Antibody Fv variants against a SUF system NifU family protein

The site on this bacterial SUF system NifU family Fe-S cluster assembly protein posed a mixed chemical problem. Cysteine-bearing loops lay between acidic strands and helices carrying both hydrophobic side chains and arginines, so a binder had to cover nonpolar surface while accommodating charges of both signs.

Target sequence: MSLEDLYRSVILDHYRSARNKGTIENPDFHAIGDNPACGDQLEVFISFSKDGTVGDVKWNGEGCAICCASSSIMTESVKEKSKQQIFELCEKVKRLIKGEPLDPSEKDDLGELVVLEGVSKFPVRVKCATLPWVSIEIALQGKKEASTE

Starting Fv: VH: EVQLQESGPSLVKPSQTLSLTCSVTGDSIIWENWSWIRKFPGNKLEYMGYISFDEGTYYHPSLKSRISITRDTSKNQYYLQLNSVTTEDTATYYCASGSLIVWGAGTTVTVSS VL: DIVLTQSPATLSVTPGDSVSLSCRASQSVERKLHWYQQKSHESPRLLIKYASTRQSGIPSRFSGSGSGTDFTLSINSVETEDFGMYFCQQSYNDDRTFGGGTKLEIK

Predicted starting complex, target first:
């Protein structure tokens, strides 16, 4: 089975399950992400527990199948992480999706997320996949709006 | 850049099947939803349906008995088939991305005996 | 079935005028209402998505407002390139219904 078959399988699983889709009332951070190239628009919501790790995280909105699957993946991946760990994770994932180099230790840190390397070299698909990751970063910076542009 | 181009006949006889092709360049069709829309004389737009990322389809209820949307990922193309056409199917047909941001140039199909 | 009713059907204006185009849905579509422009011999062009978000590359003179059933596209100081057809479209359900259109024409 090819790497593309594995990537497709992961995308379908997360697209169908839509893990952590919903909203948070009075979240610690919230942002709206926009991808003009695909027309995707999503909201991200995050709240931290007293120990400084993620207590709850949700996403909501509409977008292409890749944007929705990436949102499901992102919200699963940030659970129980600190704000700083989330920034570090997002930086690596965005490089992976864009086809930028990661060394072997960085790929090991990503674990199952390395499957996202299968995103097309075409800018439209890259932007769809990166939107939730840009959105959570912008939310954690205290900003309200993010764009893949 | 993503580009879409419709191709197919400009004239179809009543009761025949209308078959159109959308050729996509600049992106792979495998990871997106892809739509067909038509514009009637008189400037009315109708959303006809889509084929999804996982090859599921949606068809407008008024067309469901006559329409089929399929794809061929090896050719990076997707297709419209509309059976049993009448003169009321005369329109300009567009292919478009699932978000309706990128549109083909459109192809005018006349249904006439 | 969701029906989108656009009014007026035709709007005749002089360049420099400011105008508002109406779209009314037969039931709530929340904010899942989008506006398209179609000029002669061109494909439709997305102007506004989700009621009020301007698409990239669209001039700031275009703006949208509304939610639920009542939506407005505003063009502040119409320019000569703005003449053509304007359609609203809903994405609340998969029918993805278009409105009947408003023709913006030179007076």

All structures and outcomes were computed rather than measured, with a model's interface score standing in for binding. Numbering is sequential along each chain, not by an antibody scheme. Binder residues are labelled heavy or light, and all others belong to the target. Each variant was built on and compared with the baseline, the best design up to that point.

1. Heavy E32F + heavy S99G was predicted to weaken binding. In the baseline, heavy Glu32 in CDR-H1 lay against target Cys64, and heavy Ser99 in CDR-H3 hydrogen-bonded to the Cys38 backbone. Neither replacement could be placed reliably. Losing polar groups beside the cysteine loops may have been costly, but the two effects could not be separated.

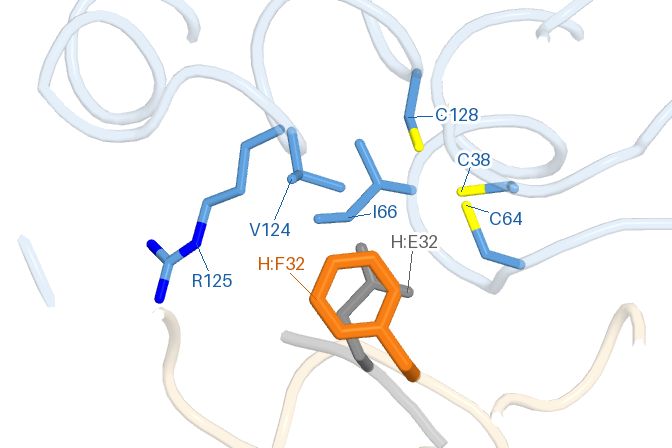
Heavy E32F is shown near target Cys38, Cys64 and Arg125, with the old side chain gray, the new one orange and target residues blue. The close-ups each come from a single predicted structure, whose polar contacts are dashed; only those that persist from model to model count as bonds in the text.

2. Heavy I101F + light Y50K was far inferior by the score. Heavy Ile101 in CDR-H3 had contacted Cys38, while light Tyr50 in CDR-L2 had covered Gln41 and Glu62 and hydrogen-bonded to the latter. Lysine might seem a natural partner for that glutamate, but it offers no flat ring for packing. The modelled arrangement was too uncertain to show what either new residue did.

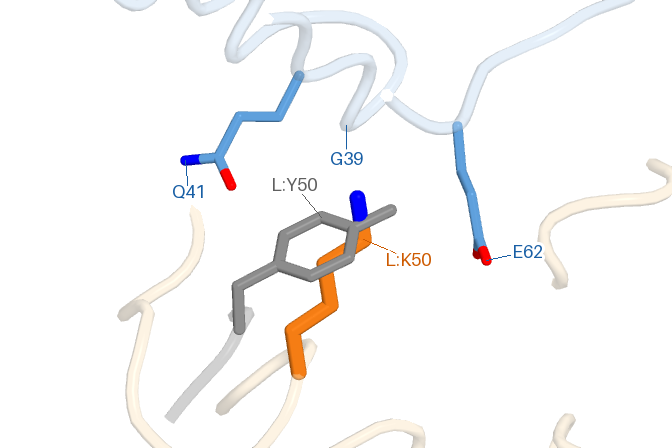
Light Y50K is shown with target Gly39, Gln41 and Glu62.

3. Heavy I101V was predicted to strengthen binding and became the baseline. Valine met Cys38 just as isoleucine had, so the contacts did not explain the gain. A branched side chain shorter by one carbon may simply have fitted more easily against this loop.

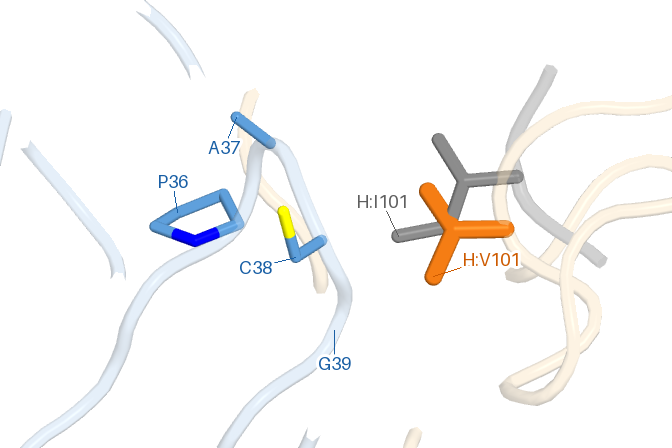
Heavy I101V is shown beside target Pro36, Ala37, Cys38 and Gly39.

4. Heavy E32D + heavy F53V was superior by the score, and both substitutions were carried forward. Heavy Asp32 kept the Cys64 contact and added packing and a salt bridge with Arg125. In CDR-H2, heavy Val53 still met Leu12, Tyr15 and Ala65, although a backbone hydrogen bond to Arg8 disappeared. Heavy Trp31 also reached Phe122. The smaller side chains may have let both loops settle against the helices, though neither could be credited alone.

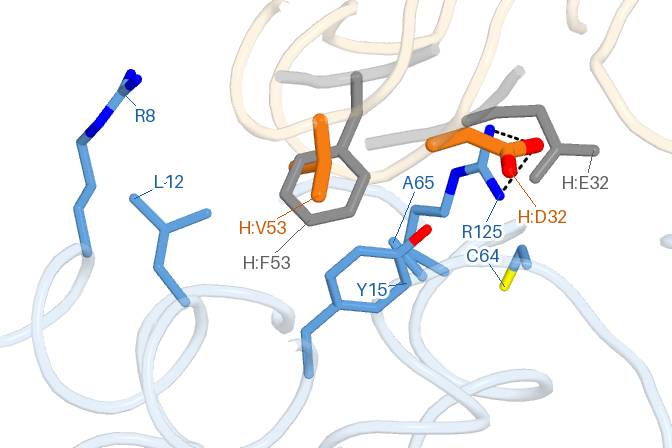
Heavy E32D and heavy F53V are shown among target Arg8, Leu12, Tyr15, Cys64, Ala65 and Arg125.

5. Heavy S52M + light K32H was predicted to diminish binding. Heavy Ser52 had made no consistent contact, and methionine only grazed Tyr15. In CDR-L1, light His32 stayed against Glu62 but lacked the salt bridge that lysine had made. Histidine is mostly uncharged at neutral pH, which made the lost ion pair a plausible cause.

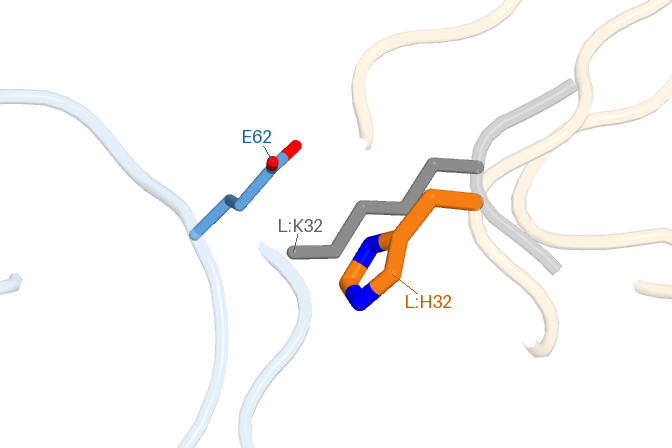
Light K32H is shown next to target Glu62.

6. With heavy D54R + light S91R, predicted binding weakened. Heavy Asp54 had formed a salt bridge with Arg16, and the substitution put two positive charges side by side instead. In CDR-L3, light Arg91 lost the serine's hydrogen bond to Glu62 and found no lasting partner. Packing against Phe122, Leu12 and Glu62 also thinned elsewhere, and a new hydrogen bond from light Ser56 to Glu149 evidently did not compensate.

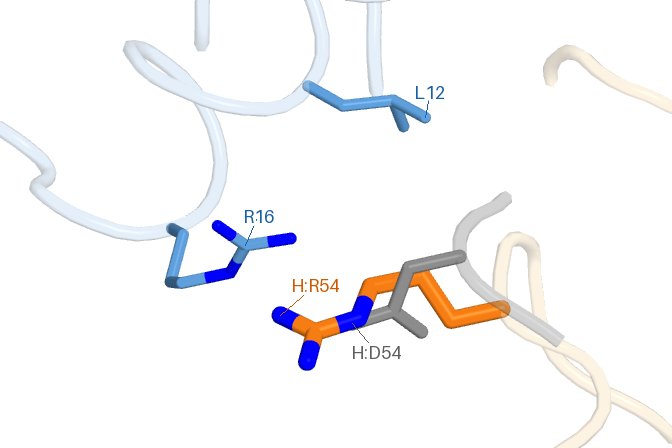
Heavy D54R is shown with target Leu12 and Arg16.

7. Heavy V53F + light S56Y was inferior by the score. Heavy Phe53 touched the same Leu12, Tyr15 and Ala65 as valine, and light Tyr56 rested on Pro36 as serine had. The larger rings thus found no new partners, while heavy Trp31 lost Phe122, suggesting that added bulk disturbed the fit elsewhere.

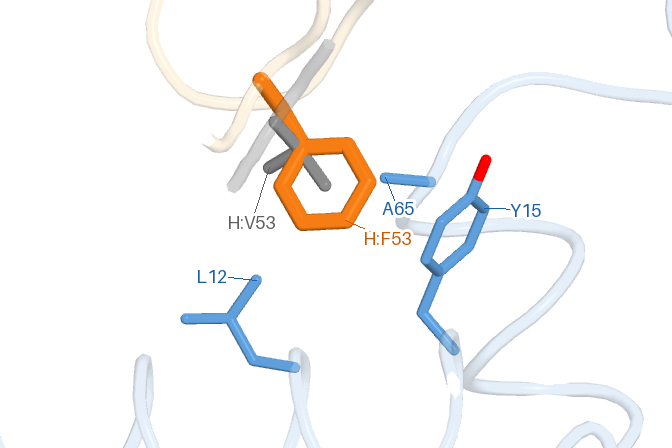
Heavy V53F is shown against target Leu12, Tyr15 and Ala65.

8. Heavy D32G + heavy V53F was predicted to weaken binding. Heavy Gly32 gave up the Cys64 contact and the salt bridge, remaining only marginally in reach of Arg125. Heavy Phe53 kept the valine's partners and regained the backbone hydrogen bond to Arg8. New contacts arose elsewhere with Gly39 and Asn35, but light Tyr50 came off Glu62. Removal of the carboxylate probably contributed to the decline.

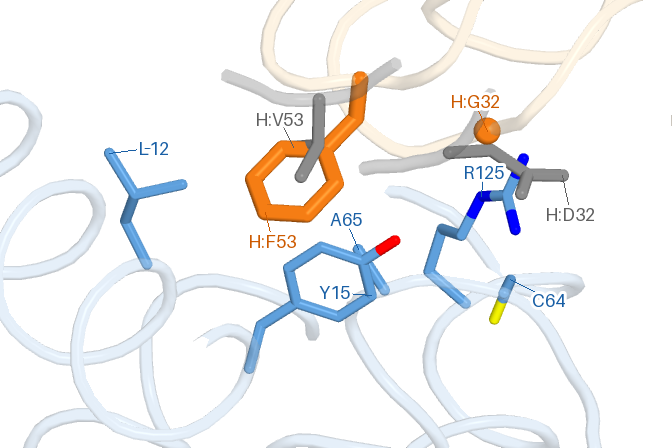
Heavy D32G and heavy V53F are shown with target Leu12, Tyr15, Cys64, Ala65 and Arg125.

9. Heavy D32E, a reversion made on its own, was predicted to diminish binding. Glutamate retained the packing against Cys64 and Arg125 and even the salt bridge, so the contacts offered no explanation. Because the charge was unchanged, the preference for aspartate probably reflected length: an extra methylene needs room and adds flexibility that must be restrained on binding.

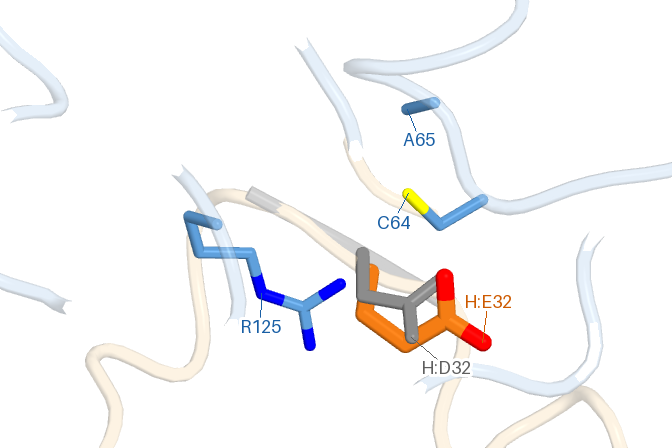
Heavy D32E is shown near target Cys64, Ala65 and Arg125.

10. Light T53I + light S56L left predicted binding essentially unchanged, and the baseline stayed. Light Ile53 exchanged the threonine's hydrogen bond to Gln41 for glancing contacts with Asp34 and Gln41. Light Leu56 skimmed Pro36, Ala37 and Glu149, where serine had sat against Pro36. These CDR-L2 positions appeared to tolerate the nonpolar pair without profiting from it.

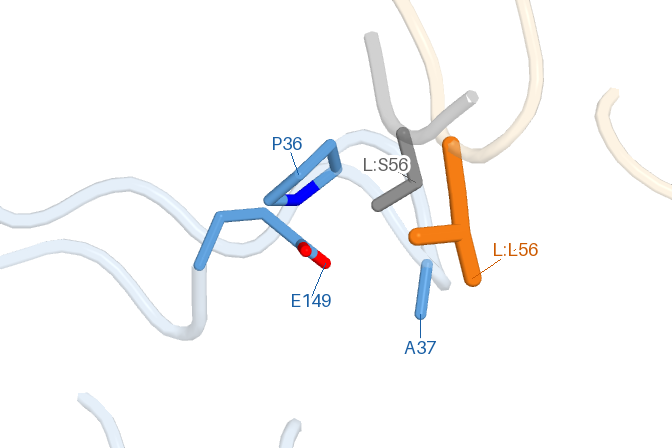
Light S56L is shown with target Pro36, Ala37 and Glu149.

11. Heavy W31G + light Q55L scored as inferior to the baseline. Heavy Trp31 had spanned Tyr7, Ile66, Phe122 and Arg125, whereas glycine merely brushed Ala65 and Ile66. Light Leu55 preserved the glutamine's contact with Pro36. Light Ser56 gained hydrogen bonds to Pro36 and Glu149, but heavy Val53 lost Leu12. Uncovering the largely hydrophobic patch beneath the indole was the likeliest cost.

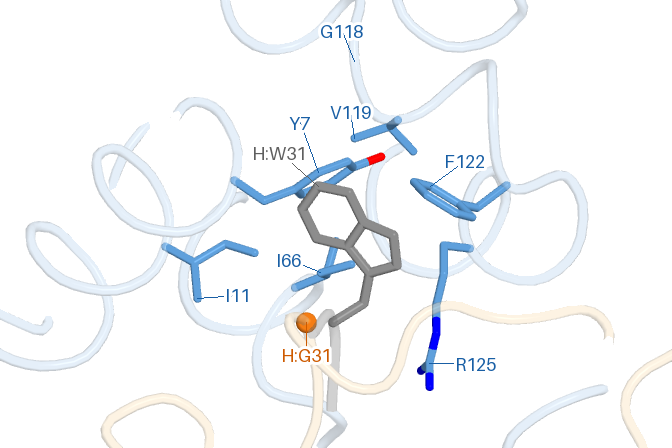
Heavy W31G is shown among target Tyr7, Ile66, Phe122 and Arg125.

12. Heavy I29L + light Y50W was predicted to boost binding greatly, and the pair entered the baseline. Light Trp50 kept the tyrosine's packing against Gln41 and Glu62 and added a hydrogen bond to the Gly39 backbone, consistent with an indole offering both a broad face and an NH donor. Heavy position 29 had no persistent target contact before or after. Nearby, however, heavy Ile30 gained packing and a backbone hydrogen bond with Tyr7, and heavy Asp32 bonded to the Ala65 backbone. The leucine may therefore have reshaped CDR-H1 from within, and either substitution or both could have produced the gain.

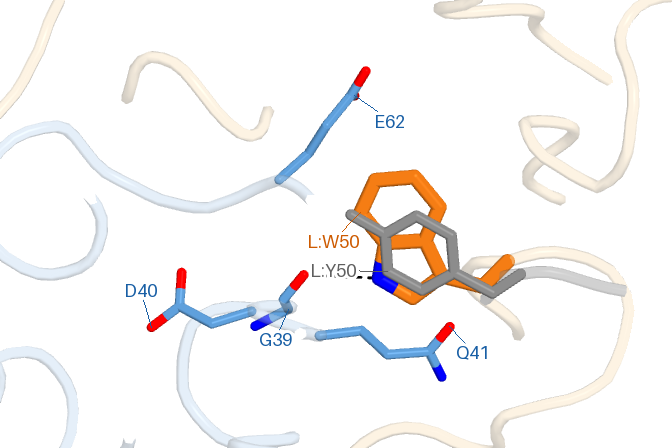
Light Y50W is shown beside target Gly39, Asp40, Gln41 and Glu62.

13. Heavy W31R + heavy S99T sharply weakened predicted binding. In the baseline, heavy Trp31 nestled among Tyr7, Ile66, Gly118, Val119, Phe122 and Arg125, with a main-chain hydrogen bond to Ile66, while heavy Ser99 hardly reached Cys38. No dependable geometry emerged for the replacements. On chemical grounds, arginine seemed poorly suited to a nonpolar pocket bordered by another arginine.

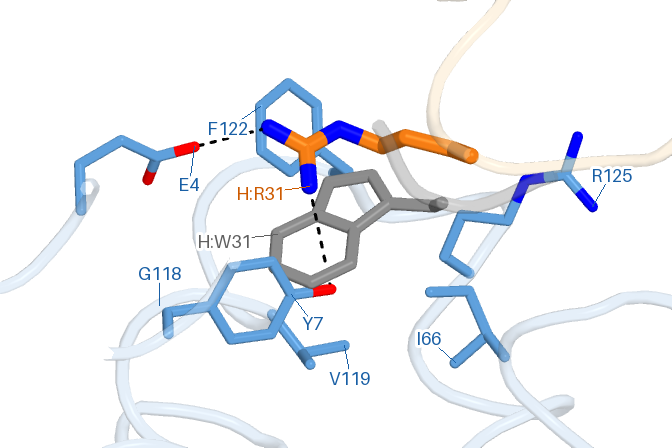
Heavy W31R is shown with target Tyr7, Ile66, Gly118, Val119, Phe122 and Arg125.

14. Heavy D32Y + light K49P was far inferior by the score. Heavy Tyr32 lay against Cys64 and Ile66 but made neither the Arg125 salt bridge nor the hydrogen bond to Ala65. In the framework, light Pro49 lost the lysine's contact with Gly39 and may have distorted the backbone leading into CDR-L2. The heavy chain gained contacts with Arg8 and Ile11 while shedding others with Phe122, Val124 and Arg125, apparently a poor exchange.

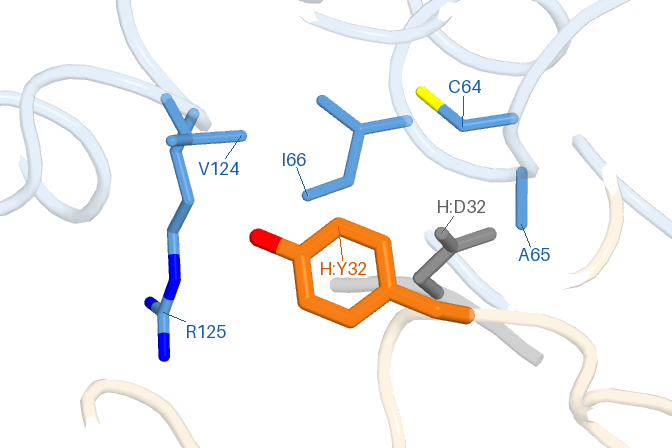
Heavy D32Y is shown near target Cys64, Ala65, Ile66 and Arg125.

15. Heavy V101F + light Q55R was predicted to diminish binding substantially. Heavy Phe101 contacted Gly39 in place of Cys38, and light Arg55 traded faint contacts with Pro36 and Gly39 for an equally faint one with Ala37. Heavy Trp31 and heavy Ser99 gained main-chain hydrogen bonds, but CDR-H1 lost those to Tyr7, Tyr15 and Ala65. Together with variants 2 and 3, this suggested limited room beside Cys38, although phenylalanine was never tested alone.

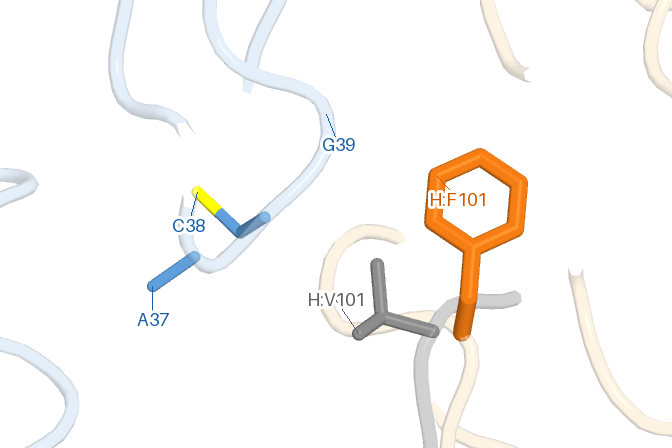
Heavy V101F is shown with target Ala37, Cys38 and Gly39.

16. Heavy D27Y + light K49R was predicted to weaken binding greatly. In CDR-H1, heavy Tyr27 touched Val124 and Arg125 but replaced the aspartate's salt bridge to Arg125 with a hydrogen bond. Light Arg49 stayed against Gly39, bonded to its backbone and paired with Asp34. Despite these additions, the Fv shifted on the target, and heavy-chain contacts with Val124, Phe122 and Tyr7 were lost elsewhere. The displacement and the missing ion pair may have outweighed the local gains.

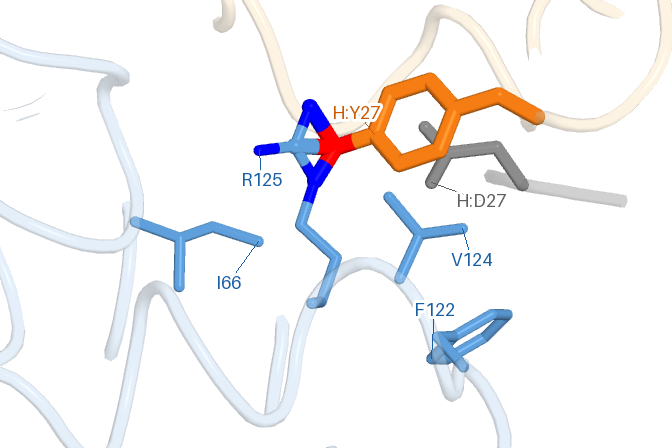
Heavy D27Y is shown among target Ile66, Phe122, Val124 and Arg125.

The best design overall was variant 12, which carried heavy I29L + E32D + F53V + I101V and light Y50W. It was far superior to the starting Fv by the score, and its interface was modelled with confidence.

Final Fv: VH: EVQLQESGPSLVKPSQTLSLTCSVTGDSLIWDNWSWIRKFPGNKLEYMGYISVDEGTYYHPSLKSRISITRDTSKNQYYLQLNSVTTEDTATYYCASGSLVVWGAGTTVTVSS VL: DIVLTQSPATLSVTPGDSVSLSCRASQSVERKLHWYQQKSHESPRLLIKWASTRQSGIPSRFSGSGSGTDFTLSINSVETEDFGMYFCQQSYNDDRTFGGGTKLEIK

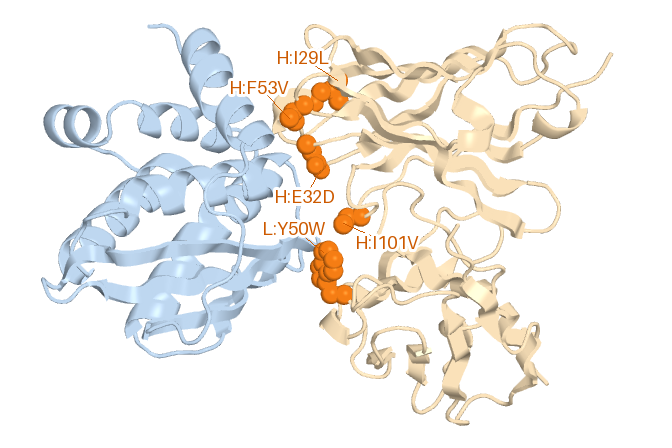
The whole final complex is shown with the target pale blue, the binder pale orange and the side chains that differ from the start as orange spheres.

Taken together, the predictions favored an interface built around CDR-H1. Tryptophan at heavy 31 filled the hydrophobic patch around Ile66 and Phe122, while aspartates at heavy 27 and heavy 32 paired with Arg125. Compact branched side chains suited heavy 101 against Cys38 and heavy 53 against Leu12, Tyr15 and Ala65. On the strands, the preferred design placed tryptophan at light 50 over Gln41 and Glu62, a substitution tested only alongside leucine at heavy 29. Complementary charges completed the surface, with heavy Asp54 facing Arg16 and light Lys32 facing Glu62.

Only the preferences for heavy Val101 and heavy Asp32 were isolated by single substitutions, and the rest were inferred from pairs. Within that limit, the predictions argued against aromatic bulk at heavy 27, 32, 53 or 101, against replacing heavy Trp31, and against neutralizing or reversing the paired charges. They favored large rings over the broad patches and short side chains beside the cysteines.